# Fitting an antibody to the charged loops of a Rieske protein

The target is a Rieske (2Fe-2S) protein from Gemmatimonadaceae, perhaps one domain of it: MHRATRRADGTAKYPIPAVDGATIDADNEVILVRTGGKVMAFALSCPHQRAMLKIKGGDTAFLCPKHKSEYRIDGEYIRGRATRSMDRRAITKDGRELVVDVDSVIQSDEDAAGWAAASVSV

The binder is an antibody Fv, a heavy and a light variable domain, and it starts as: VH: EVQLVESGGGLVQPGGSLRLSCAASGFTLSYDTMHWVRQAPGKGLEWVASIDIYSDSTSYADSVKGRFTISADTSKNTAYLQMNSLRAEDTAVYYCARTESPSGRRRRGKIEGEEYWGQGTLVTVSS VL: DIQMTQSPSSLSASVGDRVTITCRASQSILRRLAWYQQKPGKAPKLLIYSAYNLESGVPSRFSGSRSGTDFTLTISSLQPEDFATYYCQQLFESPYTFGQGTKVEIK

Predicted starting complex, target first:
């Protein structure tokens, strides 16, 4: 479990992951993902009813245990009861660290461009 | 200015029914979660029911399951609580409340809390 | 169901005092906790959301903190308008239970 201290301004800092994959910081409700030369941060909550998403292996990277919604490693919706992809959190790069606004939510169906842009190249 | 206004409370005998309304203004019900919370005279707050407007998913406290039904009519921007088989212990002020559902970038989707509350409507169940 | 054990049930304090109120959850609720203030005859008012965050328009003397399943509301310097009953609520899973309340009275 990758944990970061929540700062007074509502952000958390993370090291850039060395390898592709997903890690969960449950205390800040962040899923941090490195894939395709980018890092993204997601809300831990399933878009449908806020159940905590679980990391899975294979083509389905994330699963909502309550209603079985499935998502790819980049957060894209595959199937299930959810009506949008996983919610992203605002993320920036500060030197060798990633800064995540742990209180932010960017929804793929309300702001597709902002959702797609909420990543950092690494 | 977001407002929630409850109505439909009153005096009813045990076994009776009432329908409470929660009219919303200043926002359009779409992705919200609406709640009913009650408070018996001199007592604390008790969660009663919730509805996720978008998914139409509902949940209820054990004390009201099978007797109360929460619903919403988005065309009227209103949530409802149908209360059947009322009992003396259902006597309380009933509040409706709204939990923010996120939409767009950097919205207040971080809210774990009932940001907006109505003024309450009194339901009295007695012989 | 998740039990929220709030303490104390009541307290008496003077203007200027530092006041702390605690809620303990019977299981992990992450940071999904809210604090409310309620004055007699009025609806509850949200003070703190997501355990830490001050709602808009709430004075900065109010703050929230968390240690595991223990949550604390702090009023750093009590003011006359702060005499009220305070509630916590967990928003992790239904039933979305409240603590039993803490009445803060003037000494």
């Amino acid at each position: 479990m990758h944990r970061a201290t929540r700062r007074a301004d509502g952000t958390a800092k993370y090291p850039i992951p060395a390898v592709d994959g997903a890690t969960i910081d449950a205390d800040n409700e962040v899923i941090l993902v490195r894939t395709g030369g980018k890092v993204m941060a997601f809300a831990l909550s399933c878009p449908h009813q806020r159940a905590m998403l679980k990391i899975k292996g294979g083509d389905t990277a994330f699963l909502c245990p309550k209603h079985k919604s499935e998502y790819r490693i980049d957060g894209e919706y595959i199937r299930g009861r959810a009506t949008r992809s996983m919610d992203r959190r605002a993320i920036t790069k500060d030197g060798r660290e990633l800064v995540v606004d742990v209180d932010s939510v960017i929804q793929s169906d309300e702001d597709a461009a902002g959702w797609a842009a909420a990543s950092v190249s690494v | 200015e977001v407002q929630l206004v409850e109505s439909g409370g009153g005096l009813v005998q045990p076994g009776g029914s009432l329908r409470l309304s929660c009219a919303a203004s200043g926002f359009t019900l779409s992705y919200d979660t609406m709640h009913w919370v009650r408070q018996a005279p001199g007592k604390g707050l008790e969660w009663v029911a919730s509805i996720d407007i978008y998914s139409d998913s509902t949940s209820y406290a054990d004390s009201v399951k099978g007797r109360f039904t929460i619903s919403a009519d988005t065309s009227k921007n209103t949530a409802y609580l149908q209360m059947n088989s009322l009992r003396a212990e259902d006597t309380a002020v009933y509040y409706c409340a709204r939990t923010e559902s996120p939409s767009g970038r950097r919205r207040r989707g971080k809210i774990e809390g009932e940001e907006y509350w109505g003024q309450g409507t009194l339901v009295t169940v007695s012989s | 169901d998740i039990q929220m054990t709030q303490s104390p049930s009541s307290l008496s304090a003077s203007v200027g005092d530092r006041v702390t109120i605690t809620c303990r959850a019977s299981q992990s609720i992450l940071r999904r906790l809210a604090w409310y203030q309620q004055k007699p005859g009025k609806a509850p008012k949200l003070l703190i959301y997501s355990a830490y965050n001050l709602e808009s328009g709430v004075p900065s003397r109010f703050s929230g903190s968390r240690s595991g399943t223990d949550f604390t509301l702090t009023i750093s310097s009590l003011q006359p308008e702060d005499f009220a009953t305070y509630y916590c609520q967990q928003l992790f899973e239904s039933p979305y239970t409240f603590g039993q309340g803490t009445k803060v009275e003037i000494k």

Residues are numbered sequentially along each chain, not by an antibody scheme. The structures and effects described here come from a prediction model, not from experiments, and real binding may differ.

The site is mostly loops, with a short helical stretch (A26, D27, N28) and the strand residue E29. It mixes bases (R6, R50, K66, R89) with acids (D27, E29, D103, E110), and offers M52 as a greasy patch. In the starting model, light-chain R31, R32 and R66 pair with target D103, E29 and D27, while heavy-chain E112 pairs with target R50. Heavy-chain Y54 rests on T83, and light-chain L30 and F92 cover M52.

## 1. Heavy-chain G104→R with light-chain L30→Q/F92→L

This mutant ranks worse than the parent sequence, which stays in place. Light-chain L30 lies against target E29 and M52, and F92 also covers M52; heavy-chain G104 only comes near E110. The model cannot place the mutant reliably, so its new contacts are unknown. Polar Q30 probably suits M52 less well than leucine, but the three changes cannot be separated.

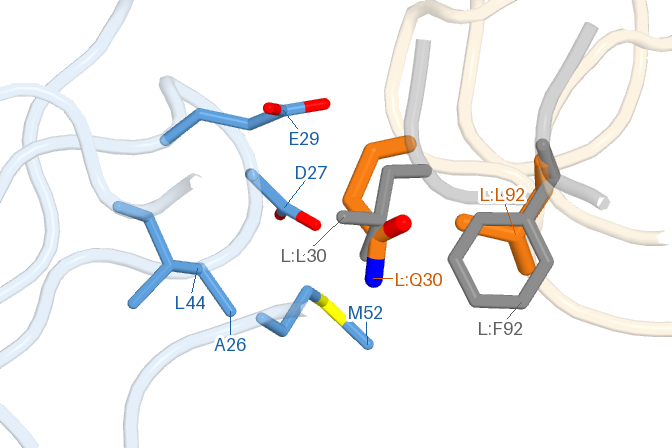
Light-chain L30→Q and F92→L near target A26, D27, E29, L44 and M52, with old side chains gray, new ones orange and target residues blue. Each close-up shows one of several predicted models, with close polar atoms joined by dashes; the text counts only contacts that most of the models share.

## 2. Light-chain N53→G

On its own, this change ranks worse, and the parent sequence is kept. N53, in CDR-L2, hydrogen-bonds to target R6 and D103. Glycine has no side chain to replace those bonds, which likely explains the drop, though the mutant's own pose is uncertain.

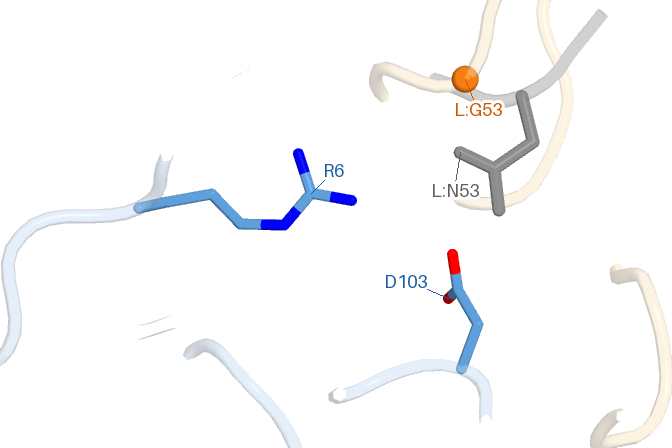
Light-chain N53→G beside target R6 and D103.

## 3. Heavy-chain S57→Q/G104→Y with light-chain L30→W

The triple mutant ranks worse and is set aside. In the parent sequence, heavy-chain S57 hydrogen-bonds to target Q49, G104 sits near E110, and light-chain L30 covers E29 and M52. All three new side chains are larger, so crowding is a possible cause, but without a dependable pose no single change can be blamed.

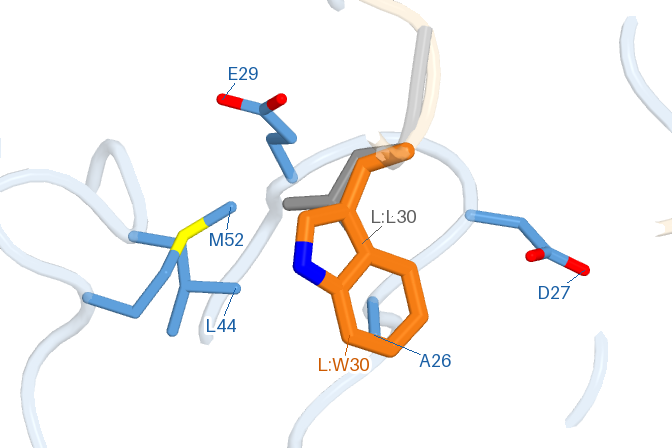
Light-chain L30→W near target A26, D27, E29, L44 and M52.

## 4. Heavy-chain Y54→A/S55→R/E112→N

Here too the mutant ranks worse, leaving the parent sequence unchanged. Y54 loses the aromatic ring that rests on target T83, and S55, close to H48 and Q49, becomes a large base. E112 gives up the negative charge that pairs with R50; neutral asparagine cannot form that salt bridge, a likely part of the loss. The mutant's placement is not trustworthy enough to divide the effect.

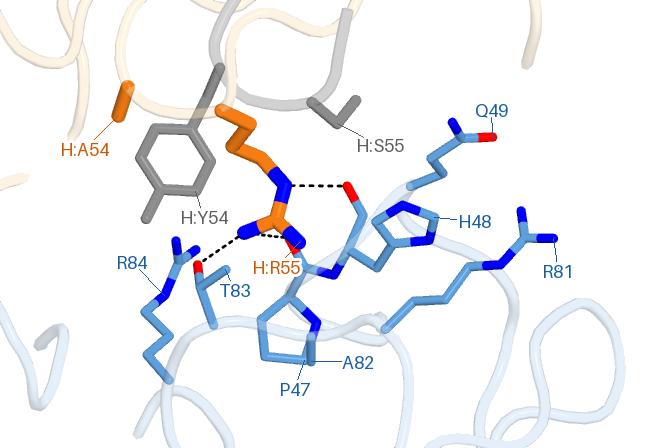
Heavy-chain S55→R and Y54→A near target P47, H48, Q49, R81, A82, T83 and R84.

## 5. Heavy-chain G104→Q

This single change ranks worse, so the parent sequence carries on. G104 makes only a marginal approach to target E110. Since little contact is lost, the longer side chain itself may be the problem, perhaps by crowding the loop; the uncertain pose cannot confirm it.

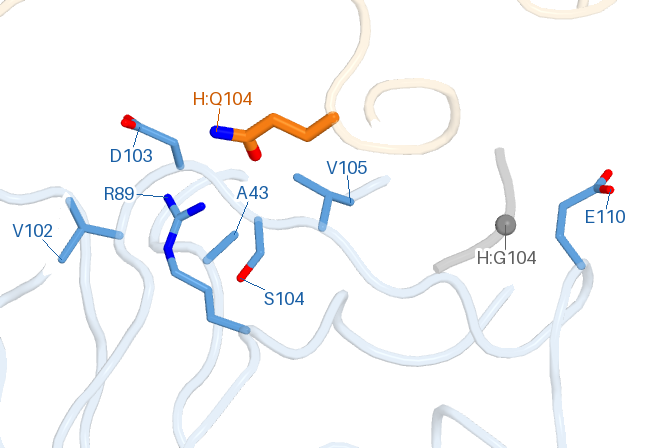
Heavy-chain G104→Q, laid onto the earlier design's pose, near target A43, R89, V102, D103, S104, V105 and E110.

## 6. Heavy-chain S57→K with light-chain L30→W/F92→I

The mutant ranks worse, and nothing is carried forward. Heavy-chain S57 had its hydrogen bond to target Q49, while light-chain L30 and F92 shared M52. Isoleucine keeps F92's greasy character but not its aromatic ring, which may matter against M52. Again the model offers no reliable pose, and the changes remain entangled.

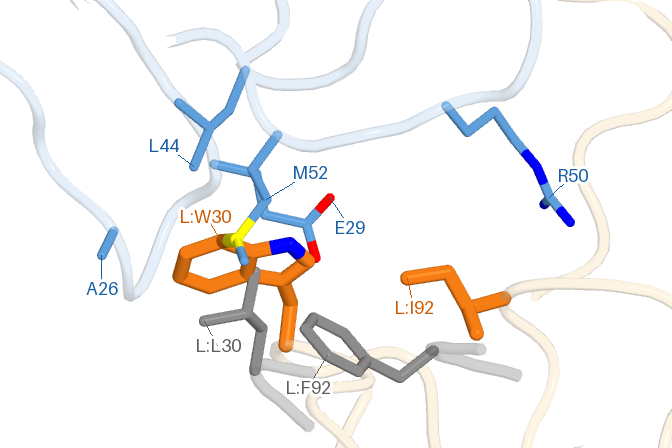
Light-chain L30→W and F92→I near target A26, E29, L44, R50 and M52.

## 7. Heavy-chain T99→E

This mutant ranks better and becomes the new parent sequence. T99, in CDR-H3, had no lasting contact with the target; E99 lies against target R50 and forms a salt bridge with it. A new pairing of opposite charges is the natural explanation, and the change acts alone. Nearby, heavy-chain Y54 now reaches H48, and light-chain L30 shifts from E29 towards A26.

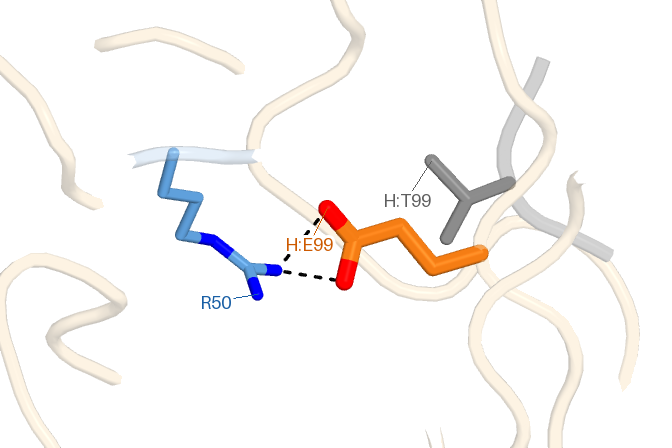
Heavy-chain T99→E beside target R50.

## 8. Heavy-chain D52→P/S55→I with light-chain L30→I/R32→F

Against the parent sequence carrying E99, this mutant ranks far worse and is dropped. Heavy-chain D52 hydrogen-bonds to target Q49. Light-chain R32 does more: a salt bridge with E29 and hydrogen bonds to S45 and to the backbone of R50. Phenylalanine can supply none of these, so its arrival is a probable contributor, though four changes came together and the pose is unreliable.

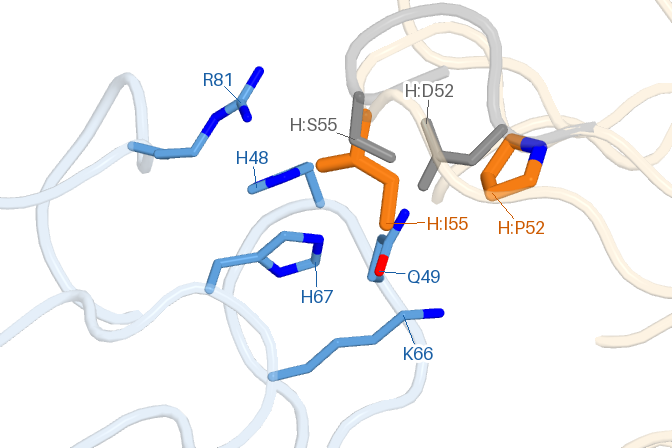
Heavy-chain S55→I and D52→P, laid onto the earlier design's pose, near target H48, Q49, K66, H67 and R81.

## 9. Heavy-chain Y54→Q/P102→L/K110→L with light-chain Y52→G

Ranking far worse, this mutant leaves the parent sequence as it was. Heavy-chain Y54 rests on target H48 and hydrogen-bonds to the backbone of R81; K110 lies along R50, and P102 uses its backbone to reach Q107. Light-chain Y52 covers R6. Losing two aromatic rings at once may be costly, but no reliable new pose shows which change matters most.

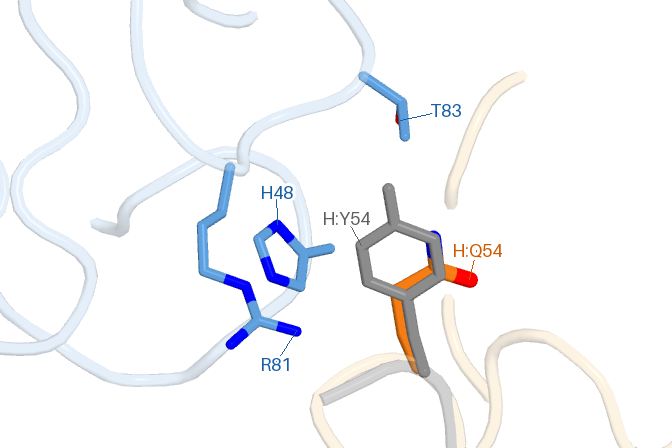
Heavy-chain Y54→Q, laid onto the earlier design's pose, near target H48, R81 and T83.

## 10. Heavy-chain P102→G

The mutant ranks about level with the parent sequence and is not adopted. P102's backbone hydrogen bond to target Q107 disappears, and G102 instead lies close to H48 and R84. Around it, heavy-chain S101 gains contact with H48 while Y54 loses its own. These gains and losses plausibly offset each other.

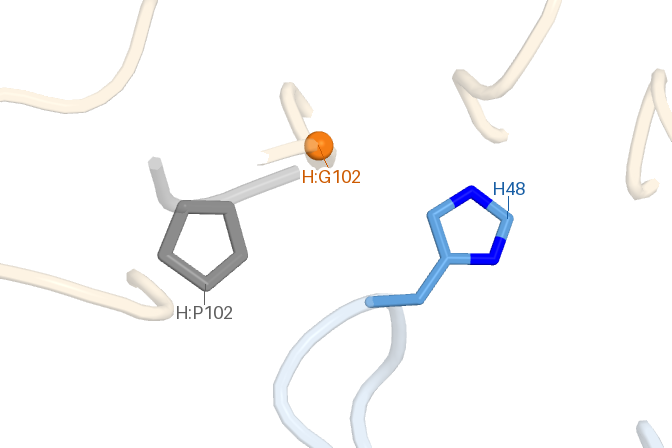
Heavy-chain P102→G near target H48, with the old binder laid onto the new pose.

## 11. Heavy-chain G109→A

Another near tie: this mutant ranks about the same, and the parent sequence remains. The backbone hydrogen bond between residue 109 and target D103 survives, and the added methyl group merely touches D103. So small a side chain probably changes little here.

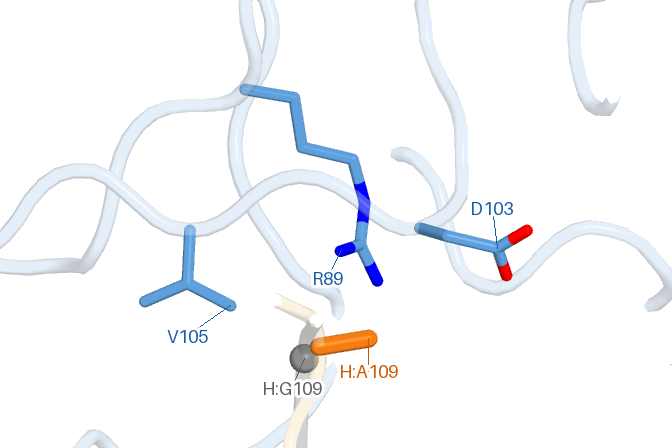
Heavy-chain G109→A near target R89, D103 and V105.

## 12. Heavy-chain R108→K/K110→S with light-chain R32→K/Y96→V

This mutant ranks far worse and is discarded. Light-chain R32 again stands out, with its links to target E29, S45 and the R50 backbone. Lysine keeps the positive charge but has fewer hydrogen-bonding groups than arginine, so it may not hold all three. Heavy-chain K110 also gives up its place along R50, and the pose is too uncertain to apportion the loss.

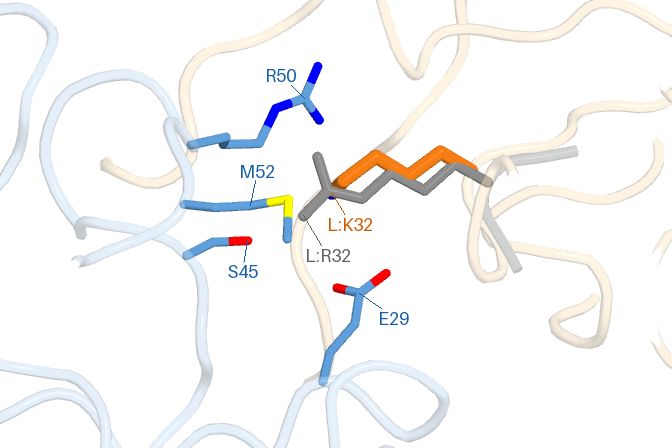
Light-chain R32→K near target E29, S45, R50 and M52.

## 13. Heavy-chain S55→D/P102→G/R106→S with light-chain N53→F

The combination ranks better and replaces the parent sequence. Heavy-chain D55 comes near target K66 and H67, and G102's backbone now bonds to H48 and R84. S106 gives up R106's slight approach to V105. Light-chain F53 trades N53's hydrogen bonds for contact with D103. An added acid near K66 is a reasonable source of gain, but the changes are not tested separately here.

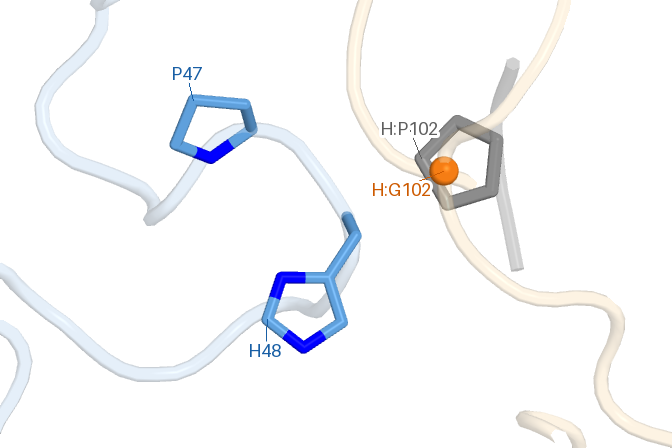
Heavy-chain P102→G near target P47 and H48, with the old binder laid onto the new pose.

## 14. Heavy-chain S101→G/E112→F with light-chain L30→Y

This mutant ranks better and is the next parent sequence. Heavy-chain F112 still lies against target R50 but drops E112's salt bridge, along with its unfavorable closeness to E29; E99 remains available to R50. Light-chain Y30 covers both A26 and M52, where L30 covered only A26. G101 stays near H48, as S101 did. The broader aromatic contact at light-chain position 30 may help, though credit is shared.

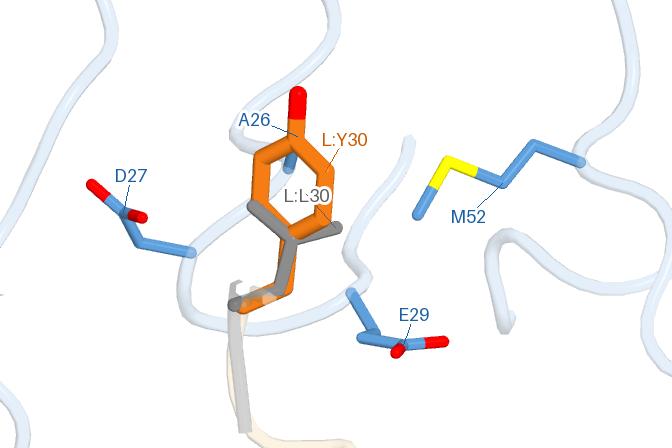
Light-chain L30→Y near target A26, D27, E29 and M52.

## 15. Heavy-chain Y31→D/G109→P/E114→L

The mutant ranks worse, so the parent sequence holds. Heavy-chain D31 actually gains a hydrogen bond to target H48, and position 114 has no steady contact either way. Elsewhere, however, Y54 loses its hydrogen bonds to R81 and S57 loses the one to K66. Those losses may outweigh the local gain, but the contacts do not settle which change causes them.

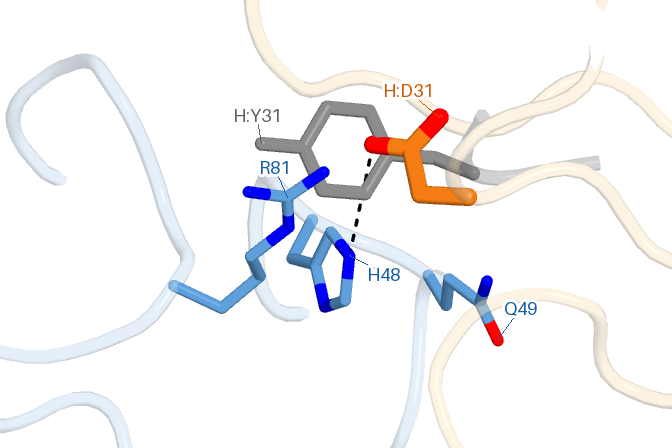
Heavy-chain Y31→D near target H48, Q49 and R81, with the old binder laid onto the new pose.

## 16. Heavy-chain G104→S/R107→P/R108→K/F112→D

This one ranks far worse, and the parent sequence stands. S104 gains a hydrogen bond to target Q107, and D112 forms a salt bridge with R50. But D112 also brings a negative charge close to E29, K108 loses R108's hydrogen bond to the D103 backbone, and Y54 and S57 again lose theirs to R81 and K66. The new bonds probably do not repay these losses, though no one change can be singled out.

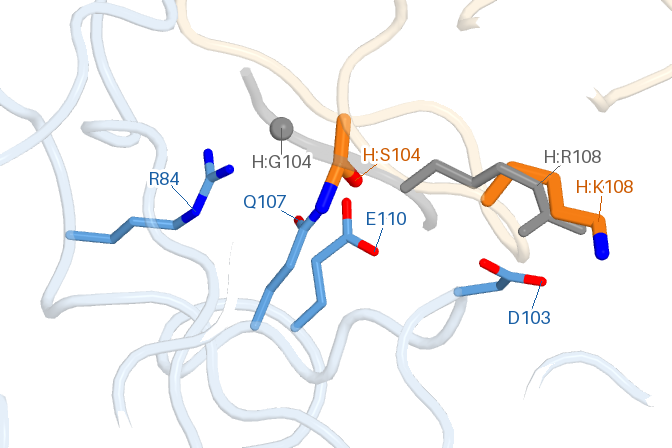
Heavy-chain G104→S and R108→K near target R84, D103, Q107 and E110, with the old binder laid onto the new pose.

## The final design and what the target wants

The best design is the mutant from the fourteenth trial, predicted to be far better than the start: VH: EVQLVESGGGLVQPGGSLRLSCAASGFTLSYDTMHWVRQAPGKGLEWVASIDIYDDSTSYADSVKGRFTISADTSKNTAYLQMNSLRAEDTAVYYCAREEGGSGRSRRGKIFGEEYWGQGTLVTVSS VL: DIQMTQSPSSLSASVGDRVTITCRASQSIYRRLAWYQQKPGKAPKLLIYSAYFLESGVPSRFSGSRSGTDFTLTISSLQPEDFATYYCQQLFESPYTFGQGTKVEIK

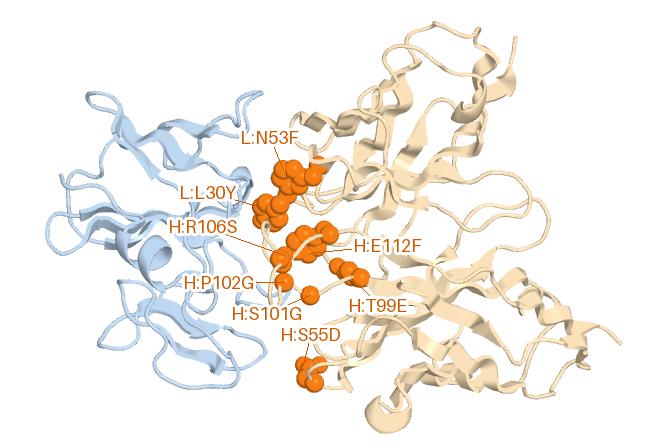
The whole final complex, target pale blue and binder pale orange, with the side chains that differ from the start shown as orange spheres.

The predictions favor matching this site's charges. The clearest lesson is an acid at heavy-chain position 99 to pair with target R50, because that change improved the ranking alone. Heavy-chain D52 and D55 both pair with K66 in the final model; D55 arrived alongside other changes, so its own share is unproven. On the light chain, arginines at 31, 32 and 66 answer D103, E29 and D27. Position 32 seems to need arginine itself, since both mutants replacing it fell far behind, though never by that change alone.

Aromatic side chains suit several spots: heavy-chain Y54 around Q49, H67 and R81, heavy-chain F112 on R50, and light-chain Y30 over A26 and M52. Size and greasiness alone do not secure position 30, as mutants with tryptophan or isoleucine there ranked lower, always with other changes present. Light-chain position 53 accepts phenylalanine in the best design, whereas glycine alone does worse.

In CDR-H3, the predictions favor leaving heavy-chain G104 alone: glutamine by itself hurts, and every mutant with a larger residue there loses ground. Position 102 tolerates proline or glycine, and 109 glycine or alanine. Best avoided are changes that strip charge partners from the target's acids and bases, or that place a new acid beside E29.